The target is a STAS/SEC14 domain-containing protein from Anaerolineae, possibly a single domain of the full protein. The site is a helix and the loop that follows it, together with a neighbouring strand and loop, and the binder is a 114-residue nanobody.

Target sequence: MNVNDYEIEWLTDRVILITWHKSPMDPNVTTAYIRELHEILYSVTEPIFFLSDLRKGRIQDVRALQGLAELTKHKNWGGGASFSQNPLTRIFVDTVRRLAADINTRDGIFLTPEKAIAYLESLEPHITEDIDWNAVLGLNDD

Starting nanobody: DVQLQESGGGLVQAGGSLRLSCAASGSVFRLNAMGWWRQAPGKEREFVARISSDGETELADSVKGRFTISIDSAENTLALQMNRLKPEDTAVYYCFAVRRSLYWGQGTQVTVSS

Computed backbone of the complex, before any changes:
Amino acid sequence: MNVNDYEIEWLTDRVILITWHKSPMDPNVTTAYIRELHEILYSVTEPIFFLSDLRKGRIQDVRALQGLAELTKHKNWGGGASFSQNPLTRIFVDTVRRLAADINTRDGIFLTPEKAIAYLESLEPHITEDIDWNAVLGLNDD
Amino acid sequence: DVQLQESGGGLVQAGGSLRLSCAASGSVFRLNAMGWWRQAPGKEREFVARISSDGETELADSVKGRFTISIDSAENTLALQMNRLKPEDTAVYYCFAVRRSLYWGQGTQVTVSS
């Protein structure tokens, strides 16, 4: 059975939530994901801020992470924050990005959604103020 | 929701012109941007042109000077004037719109023969 491995949800015109429901085994899934982000960044007219929910999965493909690193250089990549309580996810993501060089200083990975959201607010104050985070993130993983 | 309908594709000889149109519909329209991407056979989609709600435009380097993008905001109708067409412009052209999502049309084929 095919199940969507990730979801891209525009919370506002400038804030996008990415949720990984599982770690994809099929590299075509991560290729399609990078393509979708590329289309968004080249189509929008102002910087977008990305929140990534990695509590249930992550990209495992190093080439996909390198492709993502290239996208973070685009003028419309406003910044990104990921969160996961899984320390292996944090270590893996940090390690791969460092080995691929060009770590973007506007991106970070955090233990909690609250810290990830605060990071986005530090990049652009008020960018998330109209978002009902309890409704969006589902505190019990619904 | 935004629905997009392209028209105006077809077959044209090199050096010729085509005008593509994209009609946008929905309950309330003040889109942040509209534009065009294209996909040639065996290639990935490629950005062509975008016009923002304030009238600012951006065109890909490969089409600058040959293509012009405009919008009739009263009717939410986007146009792409394509002049001095080359065989390399052969592709499916997709209209897009941005408003708290990225919306796509179904695409219209443009074929430029030598």
């Amino acid at each position: 059975m095919n199940v969507n491995d990730y979801e891209i949800e525009w919370l506002t015109d400038r804030v996008i939530l990415i949720t990984w429901h599982k770690s994809p085994m099929d590299p075509n899934v991560t290729t399609a994901y990078i393509r979708e982000l590329h289309e968004i960044l080249y189509s929008v007219t102002e910087p977008i801020f990305f929140l990534s929910d990695l509590r249930k999965g992550r990209i495992q493909d190093v080439r996909a992470l390198q492709g993502l690193a290239e996208l973070t250089k685009h003028k419309n990549w406003g910044g990104g924050a990921s969160f996961s309580q899984n320390p292996l996810t944090r270590i893996f993501v940090d390690t791969v990005r460092r080995l691929a060089a060009d770590i973007n200083t506007r991106d970070g990975i955090f233990l909690t959604p609250e810290k990830a959201i605060a990071y986005l607010e530090s990049l652009e104050p008020h960018i998330t103020e109209d978002i009902d985070w309890n409704a969006v993130l589902g505190l019990n993983d619904d | 929701d935004v629905q997009l309908q392209e028209s105006g594709g077809g077959l044209v000889q090199a050096g010729g012109s085509l005008r593509l149109s994209c009609a946008a519909s929905g309950s309330v329209f003040r889109l942040n941007a509209m534009g065009w991407w294209r996909q040639a056979p065996g290639k990935e989609r490629e950005f062509v042109a975008r016009i923002s709600s304030d009238g600012e435009t951006e065109l890909a380097d490969s089409v600058k000077g040959r293509f012009t993008i405009s919008i009739d905001s009263a009717e939410n109708t986007l146009a792409l004037q394509m002049n001095r067409l080359k065989p390399e412009d052969t592709a499916v052209y997709y209209c897009f719109a941005v408003r708290r999502s990225l919306y796509w049309g179904q695409g219209t084929q443009v074929t430029v023969s030598s």

All structures and effects on binding described here come from computation, not experiment. Numbering runs sequentially along each chain and follows no antibody scheme.

In the starting model, the nanobody lays framework residues Trp37 and Trp104, with Phe96, Val98 and Leu102 of CDR3, against the target helix around Glu39 and Ser43. Its Glu44 forms a salt bridge with the target's Arg35. CDR2 meets the end of the helix and target Lys75, while CDR1 and CDR3 reach the target's stretch from Trp10 to Asp13. Each variant is built on the parent, meaning the best design so far, and is compared with it.

## Variant 1: N32D

Asn32 in CDR1 makes a hydrogen bond to the target's Asp13. With aspartate in its place, the variant ranks far worse. The side chain keeps nearly the same shape, but it trades a hydrogen bond donor for a negative charge beside another carboxylate, so repulsion is the likely cause. The binder also loses the bond from its Arg100 backbone to Asp13 and the salt bridge from Glu44 to target Arg35.

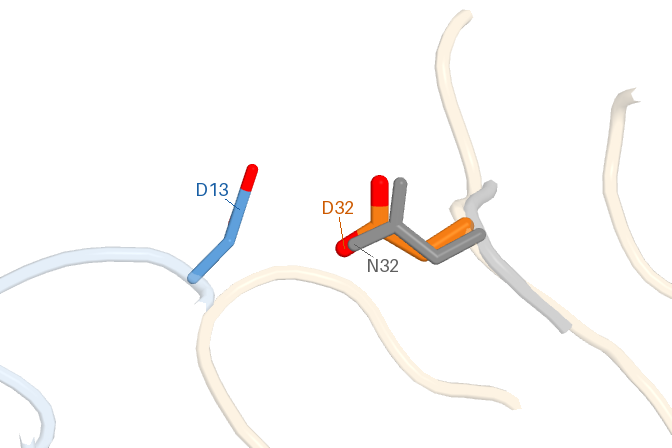
N32D beside target Asp13, with the old side chain in gray, the new one in orange and the target in blue. Each close-up shows one of several predicted models, with close polar atoms joined by dashes; the description keeps to bonds found in a majority of the models.

## Variant 2: R50V+S52R+F96L

In CDR2, Arg50 hydrogen bonds to the backbone of target Tyr42 and lies along Ser43, Val44 and Thr45, while Ser52 rests on Thr45. Phe96 in CDR3 covers target Ser43. The combination is predicted to bind far worse, and the model cannot place it reliably on the target. Losing the long arginine or crowding position 52 could each do harm, but the three changes cannot be separated here.

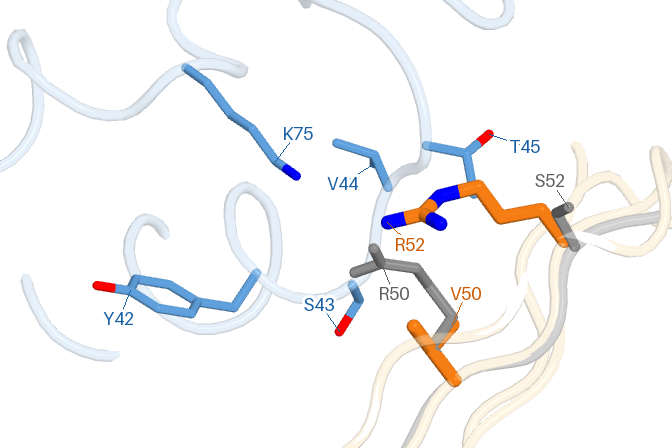
R50V and S52R superimposed on the parent's pose, with target Tyr42 to Thr45 and Lys75.

## Variant 3: R50L

Here the binder's Arg50 changes alone. Besides gripping the end of the target helix, it sits close to the like charge of target Lys75. Leucine ranks far worse and leaves the binding mode uncertain. Any relief from repulsion is apparently outweighed by the loss of arginine's reach and its hydrogen bond to the backbone, which an aliphatic side chain cannot make.

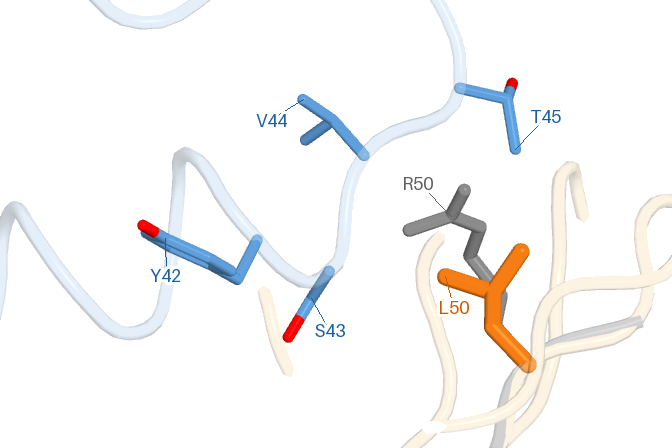
R50L overlaid on the parent's pose, next to target Tyr42 to Thr45.

## Variant 4: E58Y+R99K+L102D

Glu58 in CDR2 pairs with target Lys75. In CDR3, Arg99 only grazes target Asp13, and Leu102 sits against Glu39, Ile40 and Ser43 of the helix. This variant ranks far worse, with no dependable placement. Tyrosine cannot keep the salt bridge, and aspartate would put an acid beside Glu39 where a hydrophobic side chain had been. Either is a plausible cause.

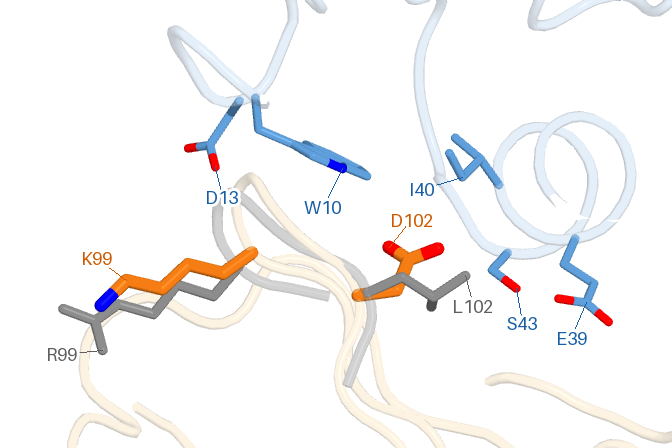
L102D and R99K in the parent's pose, with target Trp10, Asp13, Glu39, Ile40 and Ser43.

## Variant 5: A33L

Ala33 in CDR1 lies just within reach of target Ser43 and Thr45. Enlarging it to leucine gives a nanobody predicted to bind far worse. No trustworthy complex emerges, so the reason is a guess: there may be room for a methyl group here and little more.

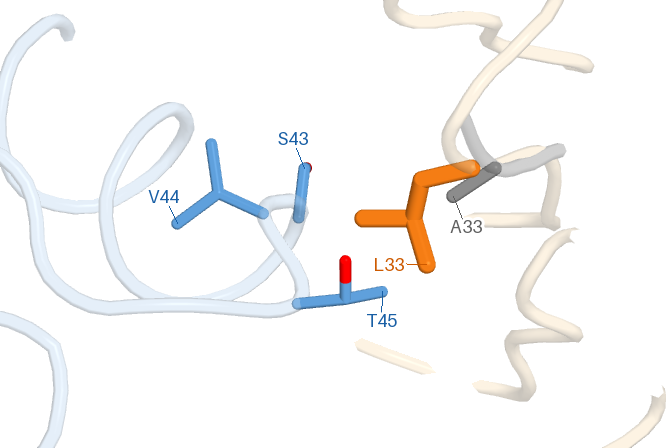
A33L placed in the parent's pose near target Ser43, Val44 and Thr45.

## Variant 6: N32D+E58V+V98R

These changes replace Asn32, which bonds to target Asp13, Glu58, the partner of target Lys75, and Val98, which fits against target Trp10 and Ser43. The result ranks far worse and has no well-defined orientation on the target. N32D is already costly alone, so this says little about the other two, although arginine would be a bulky, charged occupant of the valine's space.

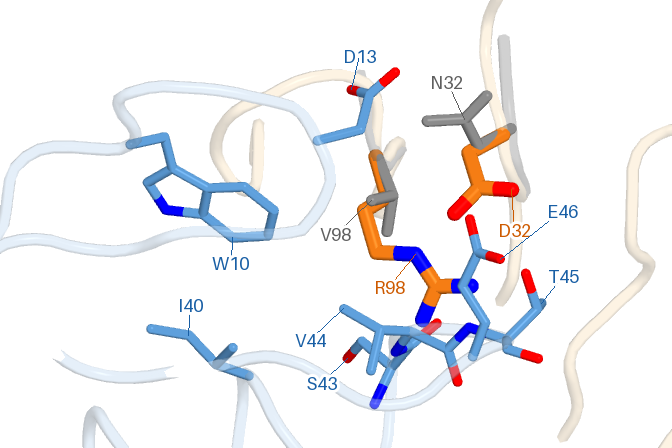
V98R and N32D superimposed on the parent's pose, with target residues including Trp10, Asp13 and Ser43.

## Variant 7: L102F

Leu102 in CDR3 leans on Glu39, Ile40 and Ser43 of the target helix. Phenylalanine at this position is predicted to bind far worse, and its contacts cannot be read with confidence. Since both residues are hydrophobic, shape is the likely issue: a broad, rigid ring may not fit where the branched leucine does.

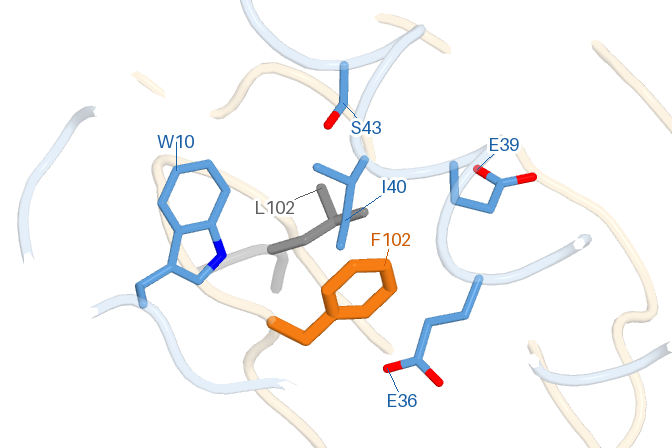
L102F with target Trp10, Glu36, Glu39, Ile40 and Ser43.

## Variant 8: N32Y

Asn32, the CDR1 hydrogen bond partner of target Asp13, becomes tyrosine. The variant ranks far worse, and the tyrosine finds no lasting contact with the target. Tyrosine is neutral, so repulsion is not the only way to lose ground at this position. The short amide probably holds a donor at a distance that suits Asp13.

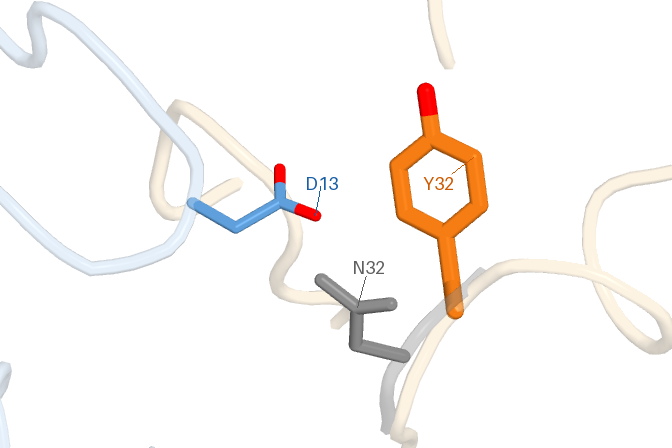
N32Y and target Asp13.

## Variant 9: S101L

Ser101 in CDR3 brushes the target's Trp10. With leucine here the design ranks far worse, and the model does not settle on a complex. A nearby aromatic ring evidently does not guarantee a hydrophobic pocket. The larger side chain may crowd Trp10 or disturb the CDR3 loop.

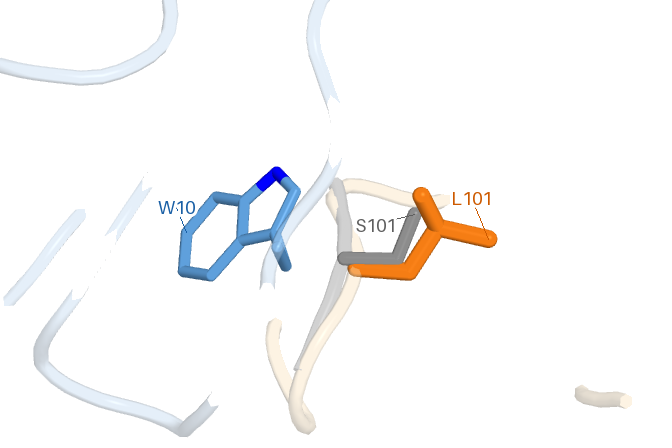
S101L beside target Trp10.

## Variant 10: S53K

Ser53 in CDR2 has no consistent contact with the target. The lysine variant ranks better and becomes the parent. Lys53 makes no stable contact either, so the contacts do not explain the gain. Added positive charge might suit a target that is acidic overall, but that is speculation.

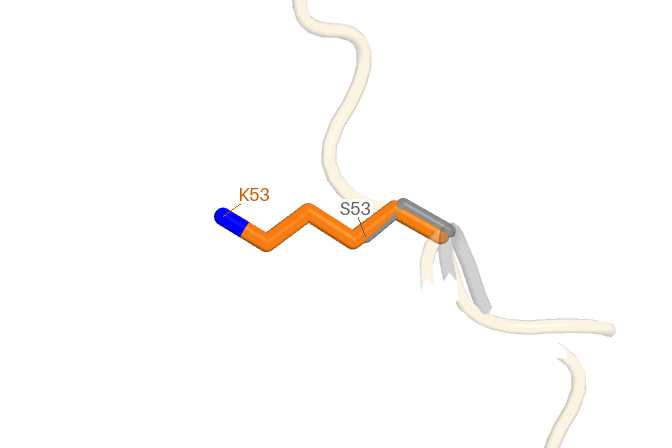
S53K, with no target residue near enough to be drawn.

## Variant 11: N32D

In the parent carrying Lys53, Asn32 still hydrogen bonds to target Asp13. Changed to aspartate in this background, the nanobody is predicted to bind worse. The two carboxylates again sit close together, which supports repulsion and a missing donor as the explanation. The penalty is smaller than before, and this time no contacts are lost elsewhere.

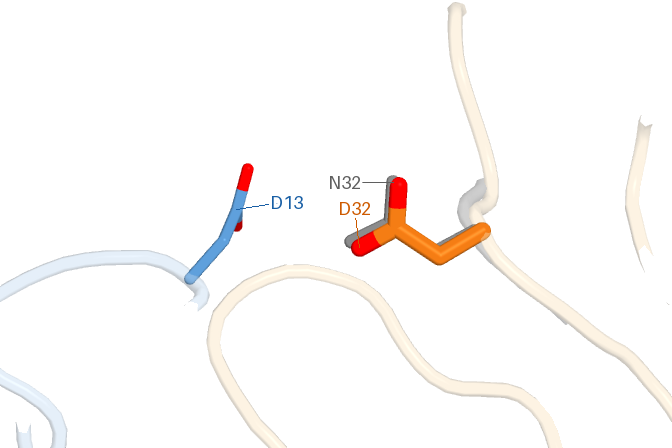
N32D next to target Asp13.

## Variant 12: R30S+R99K+S101G

Arg30 in CDR1 has no regular partner on the target, while Arg99 and Ser101 in CDR3 only skim target Asp13 and Trp10, respectively. Together the changes are predicted to bind better, and all three join S53K in the parent.

Lys99 now forms a salt bridge with Asp13. Ser30 remains out of steady contact, and Gly101 stays at the fringe of Trp10. The salt bridge is the most visible explanation, though glycine may also let the loop settle more comfortably. None of the changes is tested alone, and R99K was also part of variant 4, so the credit belongs to the set.

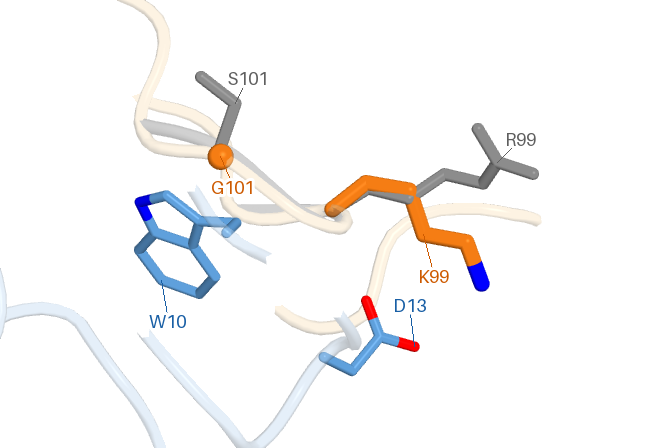
R99K and S101G with target Trp10 and Asp13.

## Variant 13: F96Q

The ring of Phe96 in CDR3 rests against target Ser43. Glutamine ranks about the same, and the parent keeps its phenylalanine. Gln96 hydrogen bonds to Ser43, while the binder's Trp37 loses its own bond to that serine and the binder's Arg45 gains a salt bridge with target Glu39. These gains and losses seem to cancel, a reminder that a new hydrogen bond may simply replace an existing one.

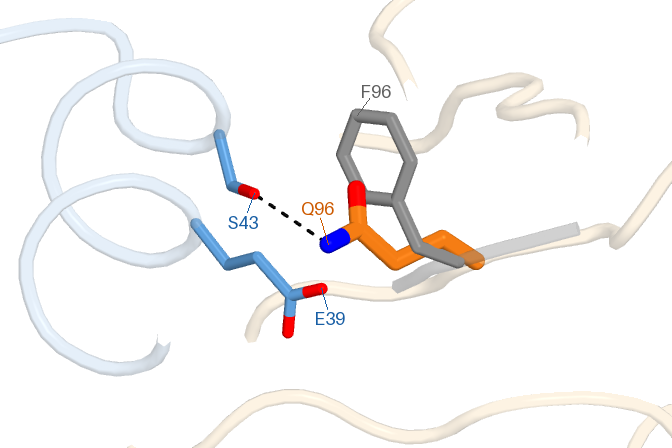
F96Q with target Glu39 and Ser43.

## Variant 14: N32H+R50I+G101W

Each CDR receives a change. Asn32 bonds to target Asp13, Arg50 in this parent bonds to the backbone of target Tyr42 and Val44, and Gly101 lightly meets target Trp10. The variant ranks far worse and cannot be positioned with any certainty. Losing Arg50 recalls R50L, and bulk at 101 recalls S101L, but the blame cannot be assigned to any one change.

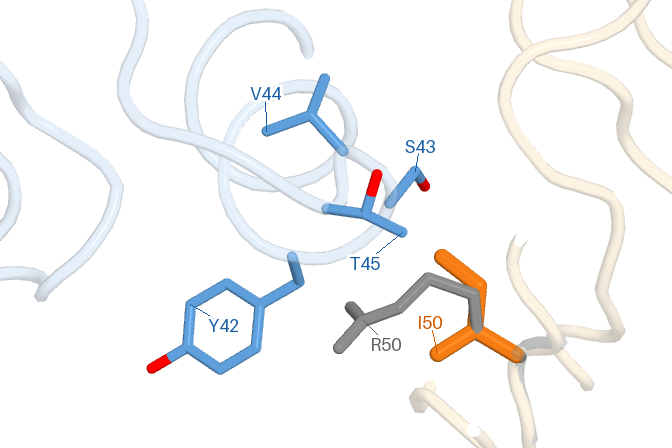
R50I overlaid on the parent's pose, with target Tyr42 to Thr45.

## Variant 15: R100K

Arg100 in CDR3 lies against target Trp10 and Thr12, hydrogen bonds to the backbone of Leu11, and uses its own backbone to bond to Asp13. Lysine is predicted to bind about as well, and is not carried forward. It gives up the hydrogen bond to Leu11 but runs along Trp10, Leu11 and Thr12 and keeps the bond to Asp13. A long, positively charged side chain and the main-chain contact thus seem to matter more than the guanidinium group itself.

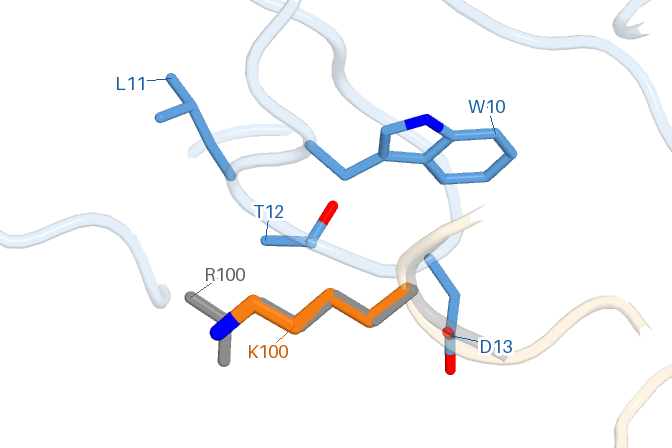
R100K along target Trp10, Leu11, Thr12 and Asp13.

## Variant 16: S52K

Ser52 in CDR2 sits against target Thr45. Lysine here ranks far worse. The nanobody is modelled in a different pose, with Lys52 touching the target's Leu99 and hydrogen bonding to its backbone. The original interface probably has no room for a long side chain at 52, which would also fit the result of the combination containing S52R. The same substitution that helps at position 53 is therefore costly one residue away.

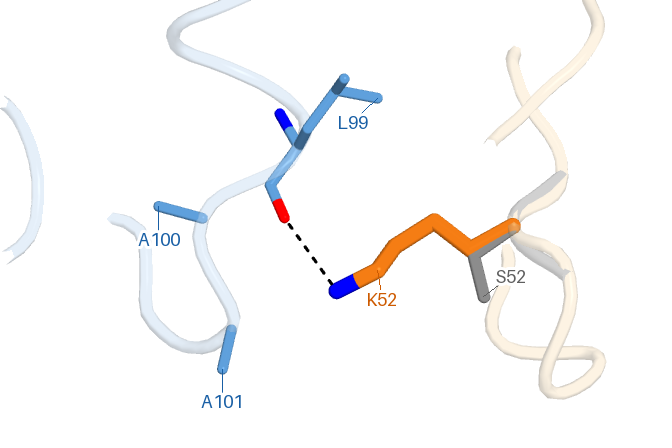
S52K with target Leu99, Ala100 and Ala101, the parent laid onto the variant's pose.

## Variant 17: F96H+V98Y+G101W

All three changes fall in CDR3, where Phe96 contacts target Ser43, Val98 contacts Ser43 and Trp10, and Gly101 only just reaches Trp10. The variant is predicted to bind far worse, and no reliable arrangement is found. Large rings at 98 and 101 may overfill the space beside Trp10, though a contribution from the histidine cannot be excluded.

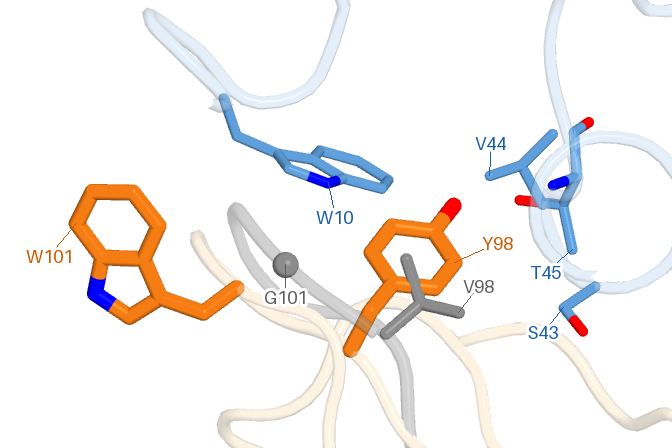
V98Y and G101W in the parent's pose, with target Trp10, Ser43, Val44 and Thr45.

## The best design and what the predictions favor

The best design is variant 12, which carries R30S+S53K+R99K+S101G relative to the start. It ranks far better than the starting nanobody, and its interface is predicted with confidence.

Final nanobody: DVQLQESGGGLVQAGGSLRLSCAASGSVFSLNAMGWWRQAPGKEREFVARISKDGETELADSVKGRFTISIDSAENTLALQMNRLKPEDTAVYYCFAVKRGLYWGQGTQVTVSS

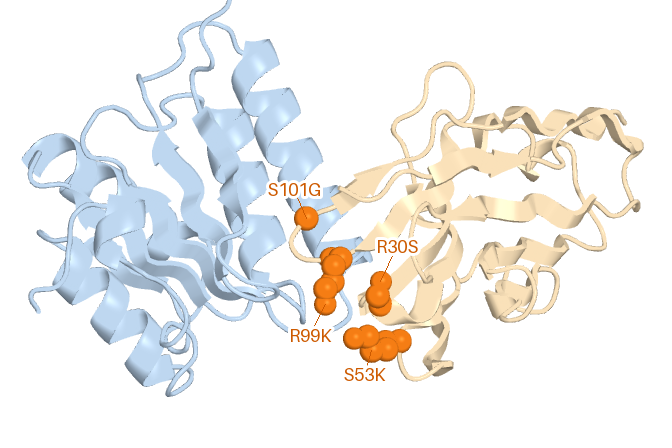
The whole final complex, with the target in pale blue, the binder in pale orange and the side chains that differ from the start as orange spheres.

Around the target's Asp13, the predictions favor hydrogen bond donors and positive charge: the binder's Asn32 amide, the backbone of residue 100 and, as part of a successful set, Lys99. Either arginine or lysine at 100 can lie along target Trp10 to Thr12. At the end of the target helix, the favored residue is Arg50, which reaches the backbone, accompanied by a small Ser52 against target Thr45. The binder's Glu58 pairs with target Lys75, although its value is never tested alone.

The helix itself is covered by the binder's Trp37, Phe96, Val98, Leu102 and Trp104. The tryptophans are never varied, position 96 accepts glutamine as well as phenylalanine, and the best-ranked designs keep moderate aliphatic side chains at 98 and 102. Outside the direct contacts, lysine is favored at 53 for reasons the structure does not reveal.

The predictions argue against an acid or a tyrosine at 32, an aliphatic replacement for Arg50, and added bulk at 33, 52, 101 or 102. They favor a binder that keeps a close fit to the helix and meets the polar groups around it with matching donors and charges.